Q: A phenylalanine on one helix of the target, the Planctomycetaceae endoribonuclease YbeY, lies where both helices and the strand of a 64-residue minibinder meet. How is the interface arranged around it?

The target is: MIDIEITDHQSIASIDPKPIQTLLKHVFETEGFPEAEISIALVDNQQIHKVNRDFLNHDYPTDVISFVLNGSEDSVSHNHDHADPDFPEPLIGEVIVSVETAAGMAAENNWCIASEVLLYCLHGSLHLCGYDDLVASERNRMRERERFYLLPLGLDPQVDPSD

The starting binder is: NSPRVVAEIYARALRRAEGREPVAIPSGNPPPDAPPERDGELVLRRLRDGLAAYLAELRRQAAQ

Predicted structure:
Amino acid sequence: MIDIEITDHQSIASIDPKPIQTLLKHVFETEGFPEAEISIALVDNQQIHKVNRDFLNHDYPTDVISFVLNGSEDSVSHNHDHADPDFPEPLIGEVIVSVETAAGMAAENNWCIASEVLLYCLHGSLHLCGYDDLVASERNRMRERERFYLLPLGLDPQVDPSD
Amino acid sequence: NSPRVVAEIYARALRRAEGREPVAIPSGNPPPDAPPERDGELVLRRLRDGLAAYLAELRRQAAQ
């Protein structure tokens, strides 16, 4: 069972949670997590700024922060391929997404805000699944996986790198 | 109210991280230059300390 709870703490834009829940259920199933308990918090820049400062010592807002809550000592960041479909480990996580940052980026990328928020939710959820983006090869893998899930919806997050 | 929202986020994360080793993963544009925080005890301590600080801020707001 995959349970995705979305809590909306912002007033920047009206965000429908159903497309997010539908996509992310598919993502967690496909990535080998048929049992998951995921919380998504939709926030503004003031709210995510506080979290970014508290945990990463960065005194500015960011687009997404993830907490992997089911981690074990050595397995979380690169073990998405180790999920055993016969004996699944439950995925437990929390993703914090700034709708305010998404609104700014949507304007730059000629996307609607809802699509940018969906991308941020997807990005954070892939981190929960064990994807990383600290080095270029990991970032490329992450971007390719994001396109894999978004292209069937008619969305291409990497089509227009220009303003 | 930003302190209230962050306190709710931290309280939820603490309840769900009970008995586990949470990891905090940054993401952003520009990308952060710090790696994920993988020390679960440090993450838990920051959640607890942050929750306490924001509850104290809410008490100050209520007193005015």
């Amino acid at each position: 069972m995959i349970d995705i709870e979305i809590t909306d703490h912002q007033s920047i834009a009206s965000i429908d949670p159903k497309p997010i829940q539908t996509l992310l259920k598919h993502v967690f199933e496909t990535e080998g997590f048929p049992e998951a308990e995921i919380s998504i918090a939709l926030v503004d820049n003031q709210q995510i700024h506080k979290v970014n400062r508290d945990f990463l010592n960065h005194d500015y807002p960011t687009d997404v922060i993830s907490f992997v809550l089911n981690g074990s000592e050595d397995s979380v960041s690169h073990n998405h391929d180790h999920a055993d479909p016969d004996f699944p480990e439950p995925l437990i996580g929390e993703v914090i997404v700034s709708v305010e940052t998404a609104a700014g980026m949507a304007a730059e990328n000629n996307w609607c805000i809802a699509s940018e928020v969906l991308l941020y939710c997807l990005h954070g959820s892939l981190h929960l699944c064990g994807y990383d983006d600290l080095v270029a090869s990991e970032r490329n893998r992450m971007r390719e996986r994001e396109r894999f899930y978004l292209l069937p919806l008619g969305l291409d997050p990497q089509v227009d790198p220009s303003d | 109210n930003s302190p209230r929202v962050v306190a709710e986020i931290y309280a939820r994360a603490l309840r769900r991280a009970e008995g586990r080793e949470p990891v905090a993963i940054p993401s952003g544009n520009p990308p952060p230059d710090a790696p994920p925080e993988r020390d679960g005890e440090l993450v838990l301590r920051r959640l607890r300390d942050g929750l306490a600080a924001y509850l104290a801020e809410l008490r100050r707001q209520a007193a005015q």

A: That residue is target F55, and binder Y10, A24, R46 and L47 surround it. The binder's first helix lies against target Q47, K50 and I96, while its strand pairs with the backbone of target S66 and V68. All structures and outcomes here are computed predictions, with no binding measured. Each mutant is built on and compared with the working design, the best so far.

Q: Which direction does binding move with R46L in the binder?

A: Sharply downward, in the prediction. R46, on the second helix, rests against target F55 and hydrogen-bonds to its backbone. Leucine cannot make that bond, and the mutant has no reliable placement on the target.

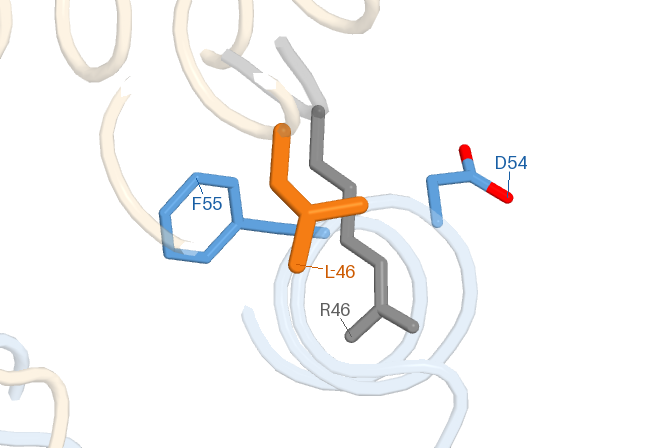
R46L beside target D54 and F55, with the old side chain gray, the new one orange and target residues blue. Throughout, dashed lines are the polar contacts of just the one model drawn; the text goes by what most predictions agree on, which may be fewer bonds.

Q: True or false: with R46Q, the binder no longer binds as well as the working design.

A: True; predicted binding is far weaker, and the placement is again uncertain. Glutamine can donate hydrogen bonds, so polarity alone seems insufficient. Both replacements suggest a need for arginine's reach or charge.

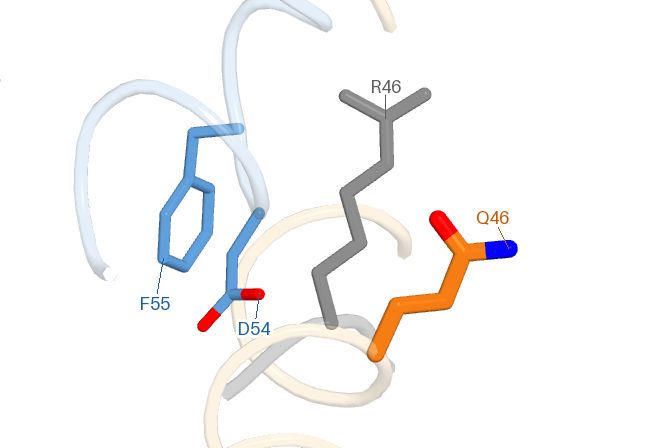
R46Q laid onto the earlier pose, with target D54 and F55.

Q: What does I25A/A34S do to binding?

A: It greatly weakens predicted binding, leaving no dependable pose. Binder I25 pairs with the backbone of target S66 and leans on H127, whereas loop residue A34 only grazes the target. Losing isoleucine's bulk and strand preference is a plausible cause, though neither mutation appears alone.

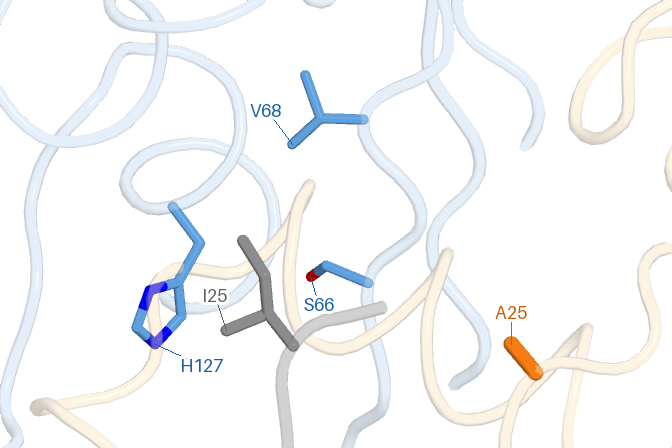
I25A laid onto the earlier pose, with target S66, V68 and H127.

Q: Which way does binding go with A13I/L47M?

A: Downward, as modelled. On the first helix, I13 fits against target F67, L69 and E94, where alanine made little contact. On the second, M47 keeps target F55 and adds F67. These added contacts do not explain the decline.

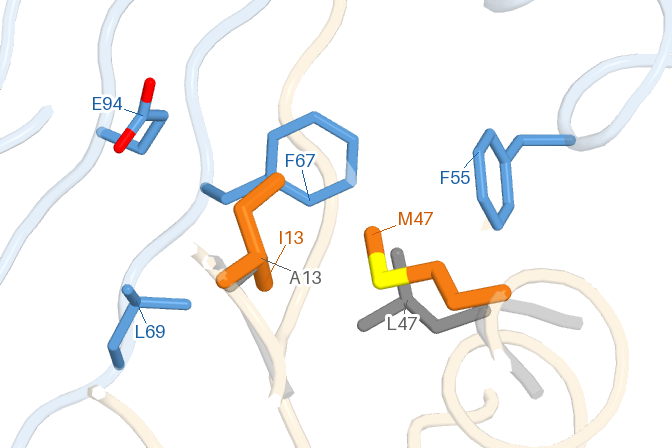
A13I/L47M with target F55, F67, L69 and E94.

Q: True or false: P36F leaves the binder binding less well.

A: True, and by a wide predicted margin. Binder P36 sits in a loop, brushing target D132 and L134, while phenylalanine lands on target F55 and L56. That shift suggests the loop rearranges without its rigid proline.

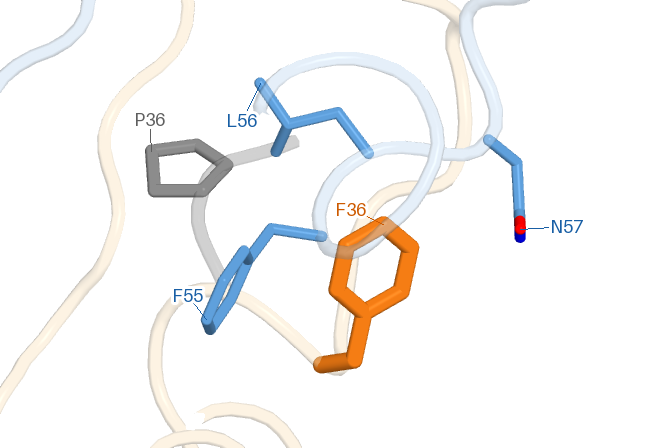
P36F with target F55, L56 and N57, the old binder laid onto the new pose.

Q: What does P30Y do to binding?

A: It strengthens predicted binding, and P30Y enters the working design. Neither residue holds a steady target contact from this loop position, and binder A24 loses its contact with target F55, so the contacts leave the gain unexplained.

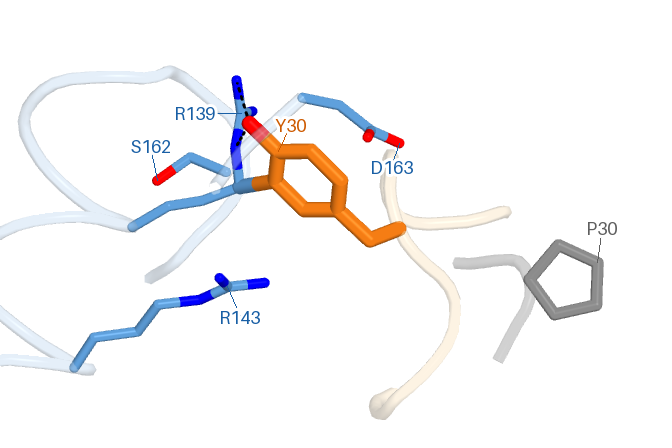
P30Y with target R139 and R143, the old binder laid onto the new pose.

Q: Which direction does binding move with R12P/L47E?

A: Steeply downward in the prediction, with no trustworthy pose. Binder R12 had a salt bridge to target E5 and a hydrogen bond to T7, and binder L47 lay against target F55. Proline probably disrupts the first helix, while glutamate puts a charge in a hydrophobic spot. Either could be responsible.

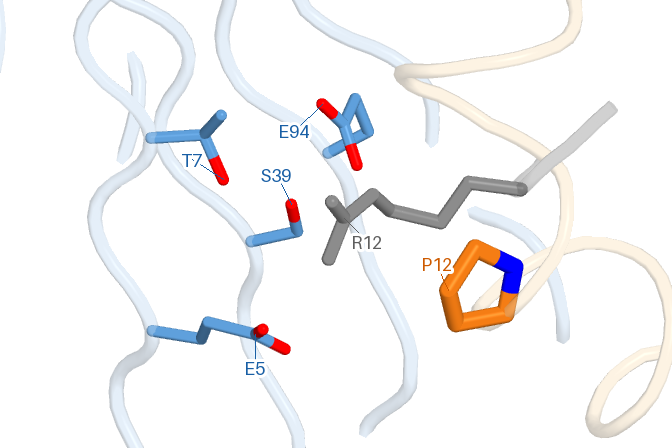
R12P with target E5, T7, S39 and E94.

Q: True or false: S27K/D33T binds less well than the working design.

A: True; it is predicted to bind far less well. Binder S27 pairs with the backbone of target V64, but lysine gives that up and lies against target H127. Binder D33 hydrogen-bonds to target Y60 and contacts H58, whereas threonine merely skims H58. Both loop positions lose a bond, so the blame cannot be assigned.

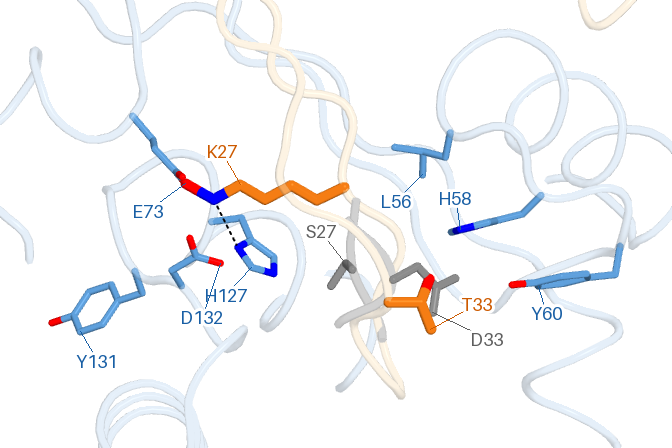
S27K/D33T with target H58, Y60 and H127, the old binder laid onto the new pose.

Q: What does R12P/Y30T do to binding?

A: It weakens predicted binding severely, and the binder cannot be placed with confidence. Proline again removes R12's links to target E5 and T7, while binder Y30 had no steady contact to lose. The helix proline is the recurring suspect, but Y30T may contribute.

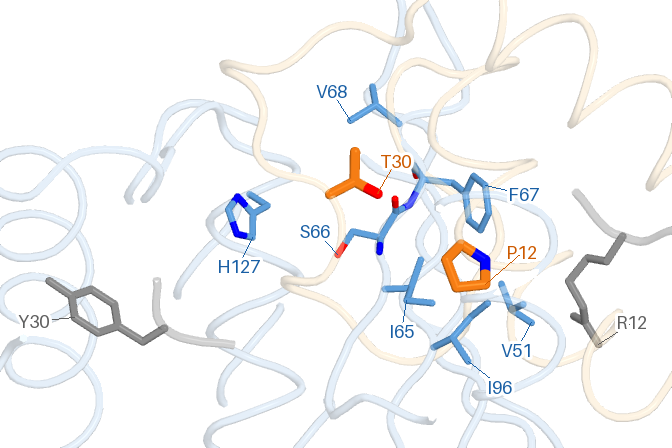
R12P/Y30T laid onto the earlier pose, with target V51, F67, I96 and H127.

Q: Where does binding go with Y10L/R12A?

A: Far downward, as computed. Binder Y10 nestles against target V51, D54 and F55 and hydrogen-bonds to D54; leucine keeps none of this. A12 loses arginine's polar links, and binder S2 and V6 let go of target Q46 and Q47, respectively. The first helix seems to shift when both large side chains go.

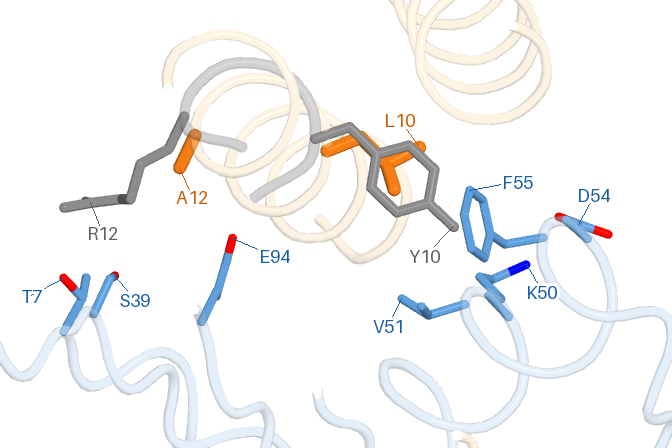
Y10L/R12A with target T7, V51, D54, F55 and E94.

Q: True or false: with P3F/A13I, the binder no longer binds as well.

A: False; it is predicted to bind better, and both mutations join the working design. Near the start of the first helix, F3 rests on target K50, which proline hardly reached. I13 again meets target F67, L69 and E94, and binder R12 and R16 gain salt bridges to that glutamate. Fuller packing along the helix may help, but A13I also appeared in a weaker mutant, and neither mutation earns the credit alone.

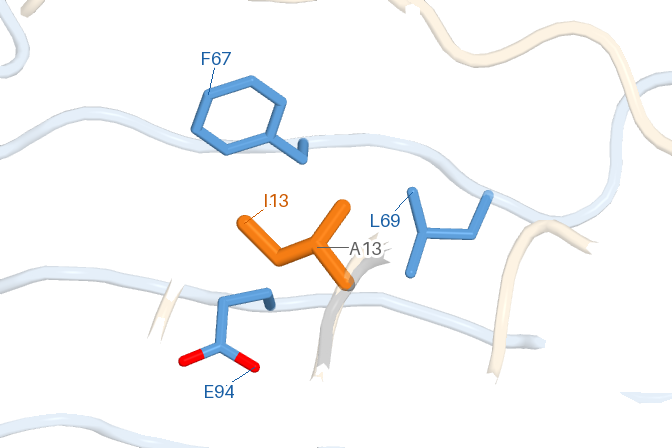
A13I with target F67, L69 and E94.

Q: What does I9S do to binding?

A: It weakens modelled binding. I9, on the first helix, covers target A41 and I96, whereas serine only brushes target A41 and E94. A small polar side chain probably leaves this hydrophobic patch underfilled.

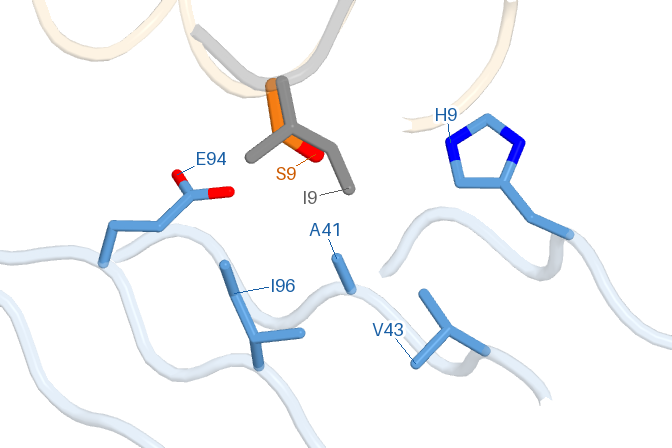
I9S with target H9, A41, E94 and I96.

Q: Which direction does binding move with E21S/A24L?

A: Upward in the prediction, and the working design takes both. On the strand, alanine touched target F55 and F67, and leucine reaches L56 and I65 too. In the preceding loop, S21 gives up a backbone bond to target G71 but removes a negative charge near target E73. Better hydrophobic filling, less repulsion or both could account for the gain.

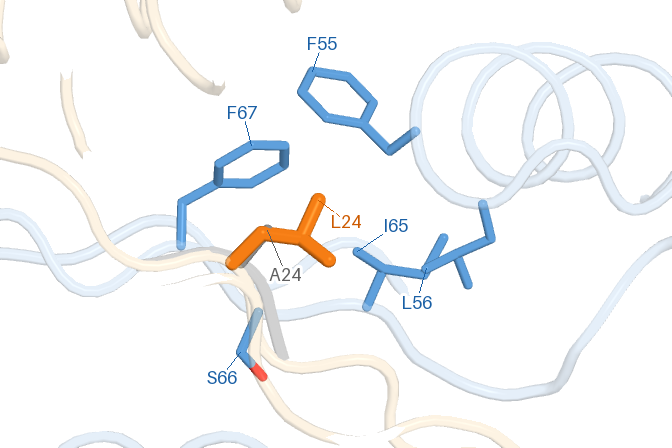
A24L with target F55, L56, I65 and F67.

Q: True or false: S2H makes the binder bind less well.

A: False; it is expected to bind about as well, and the working design keeps S2. At the tip of the first helix, serine touches target Q46 and hydrogen-bonds to K50. Histidine bonds to target Q46 and Q47 instead, apparently an even trade.

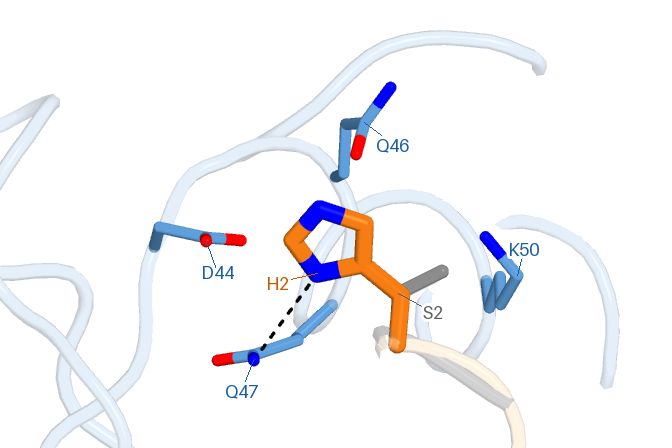
S2H with target Q46, Q47 and K50.

Q: What does D33E/L47F do to binding?

A: Nothing notable; predicted binding holds steady, and neither is kept. E33 trades the hydrogen bond to target Y60 for contact with H58. F47 touches target F67 as well as F55, but binder I13 loses F67 and binder L24 loses target I65. The larger ring may simply redistribute the packing.

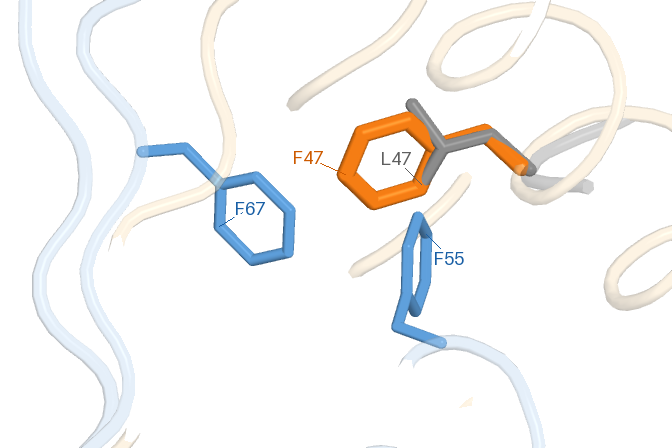
L47F with target F55 and F67.

Q: Which way does binding move with D33A?

A: Nowhere; the prediction stays flat, and D33 remains. Alanine drops the hydrogen bond to target Y60 and settles against target L134. That bond looks dispensable, which also fits the D33E mutant.

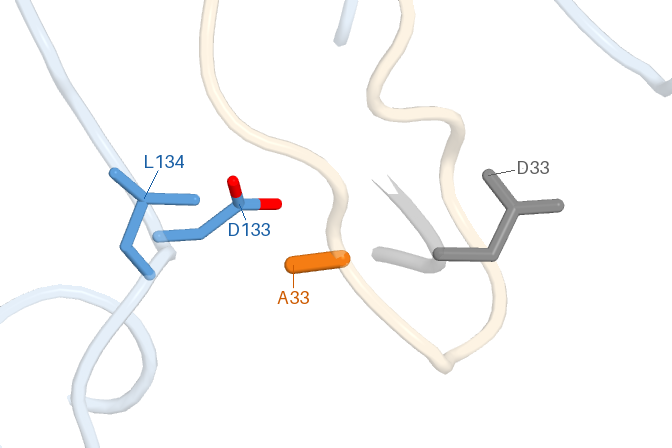
D33A with target D133 and L134, the old binder laid onto the new pose.

Q: True or false: V5A binds less well than the working design.

A: False; modelled binding is about the same, and V5 stays. Alanine still touches target H9 and Q47 from the first helix, so valine's extra bulk seems unnecessary.

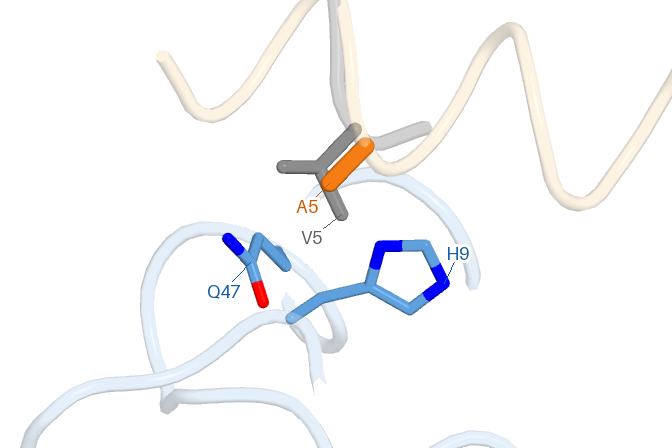
V5A with target H9 and Q47.

Q: Which design comes out best overall?

A: The one carrying P3F/A13I/E21S/A24L/P30Y, predicted to bind far better than the start, with a confidently modelled interface.

Its sequence is: NSFRVVAEIYARILRRAEGRSPVLIPSGNYPPDAPPERDGELVLRRLRDGLAAYLAELRRQAAQ

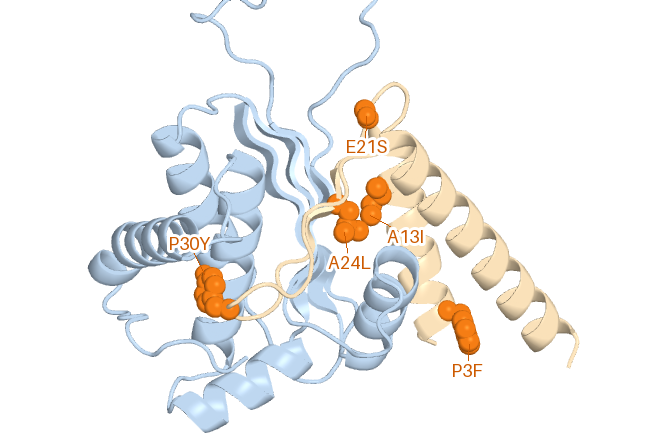
The final complex, with the target pale blue, the binder pale orange and side chains that differ from the start as orange spheres.

Q: What does this target want from a binder?

A: The predictions favor hydrophobic cover over target F55 and F67, bordered by precise polar contacts. On the binder, that means arginine at 46 reaching the backbone of target F55, tyrosine at 10 bonding to target D54, and a hydrophobic side chain at 9 over target A41 and I96. The best design also places aliphatic side chains at 13, 24 and 47, phenylalanine at 3 and a neutral residue at 21. The evidence for these, as for Y10, comes from paired mutations.

They also favor keeping binder V23, I25 and S27 paired with the target's strand, and binder R12 and R16 near target E94. Tyrosine is preferred at 30, and in the final model it hydrogen-bonds to target H123 and E146, although those bonds are not steady when it first appears. Binder positions 2, 5 and 33 tolerate the replacements tried.

The predictions argue against replacing binder R46, making position 9 small and polar, or exchanging P36 for a bulky ring. Less directly, they discourage proline in the middle of the first helix, a charge at 47, trimming I25 and lysine at 27.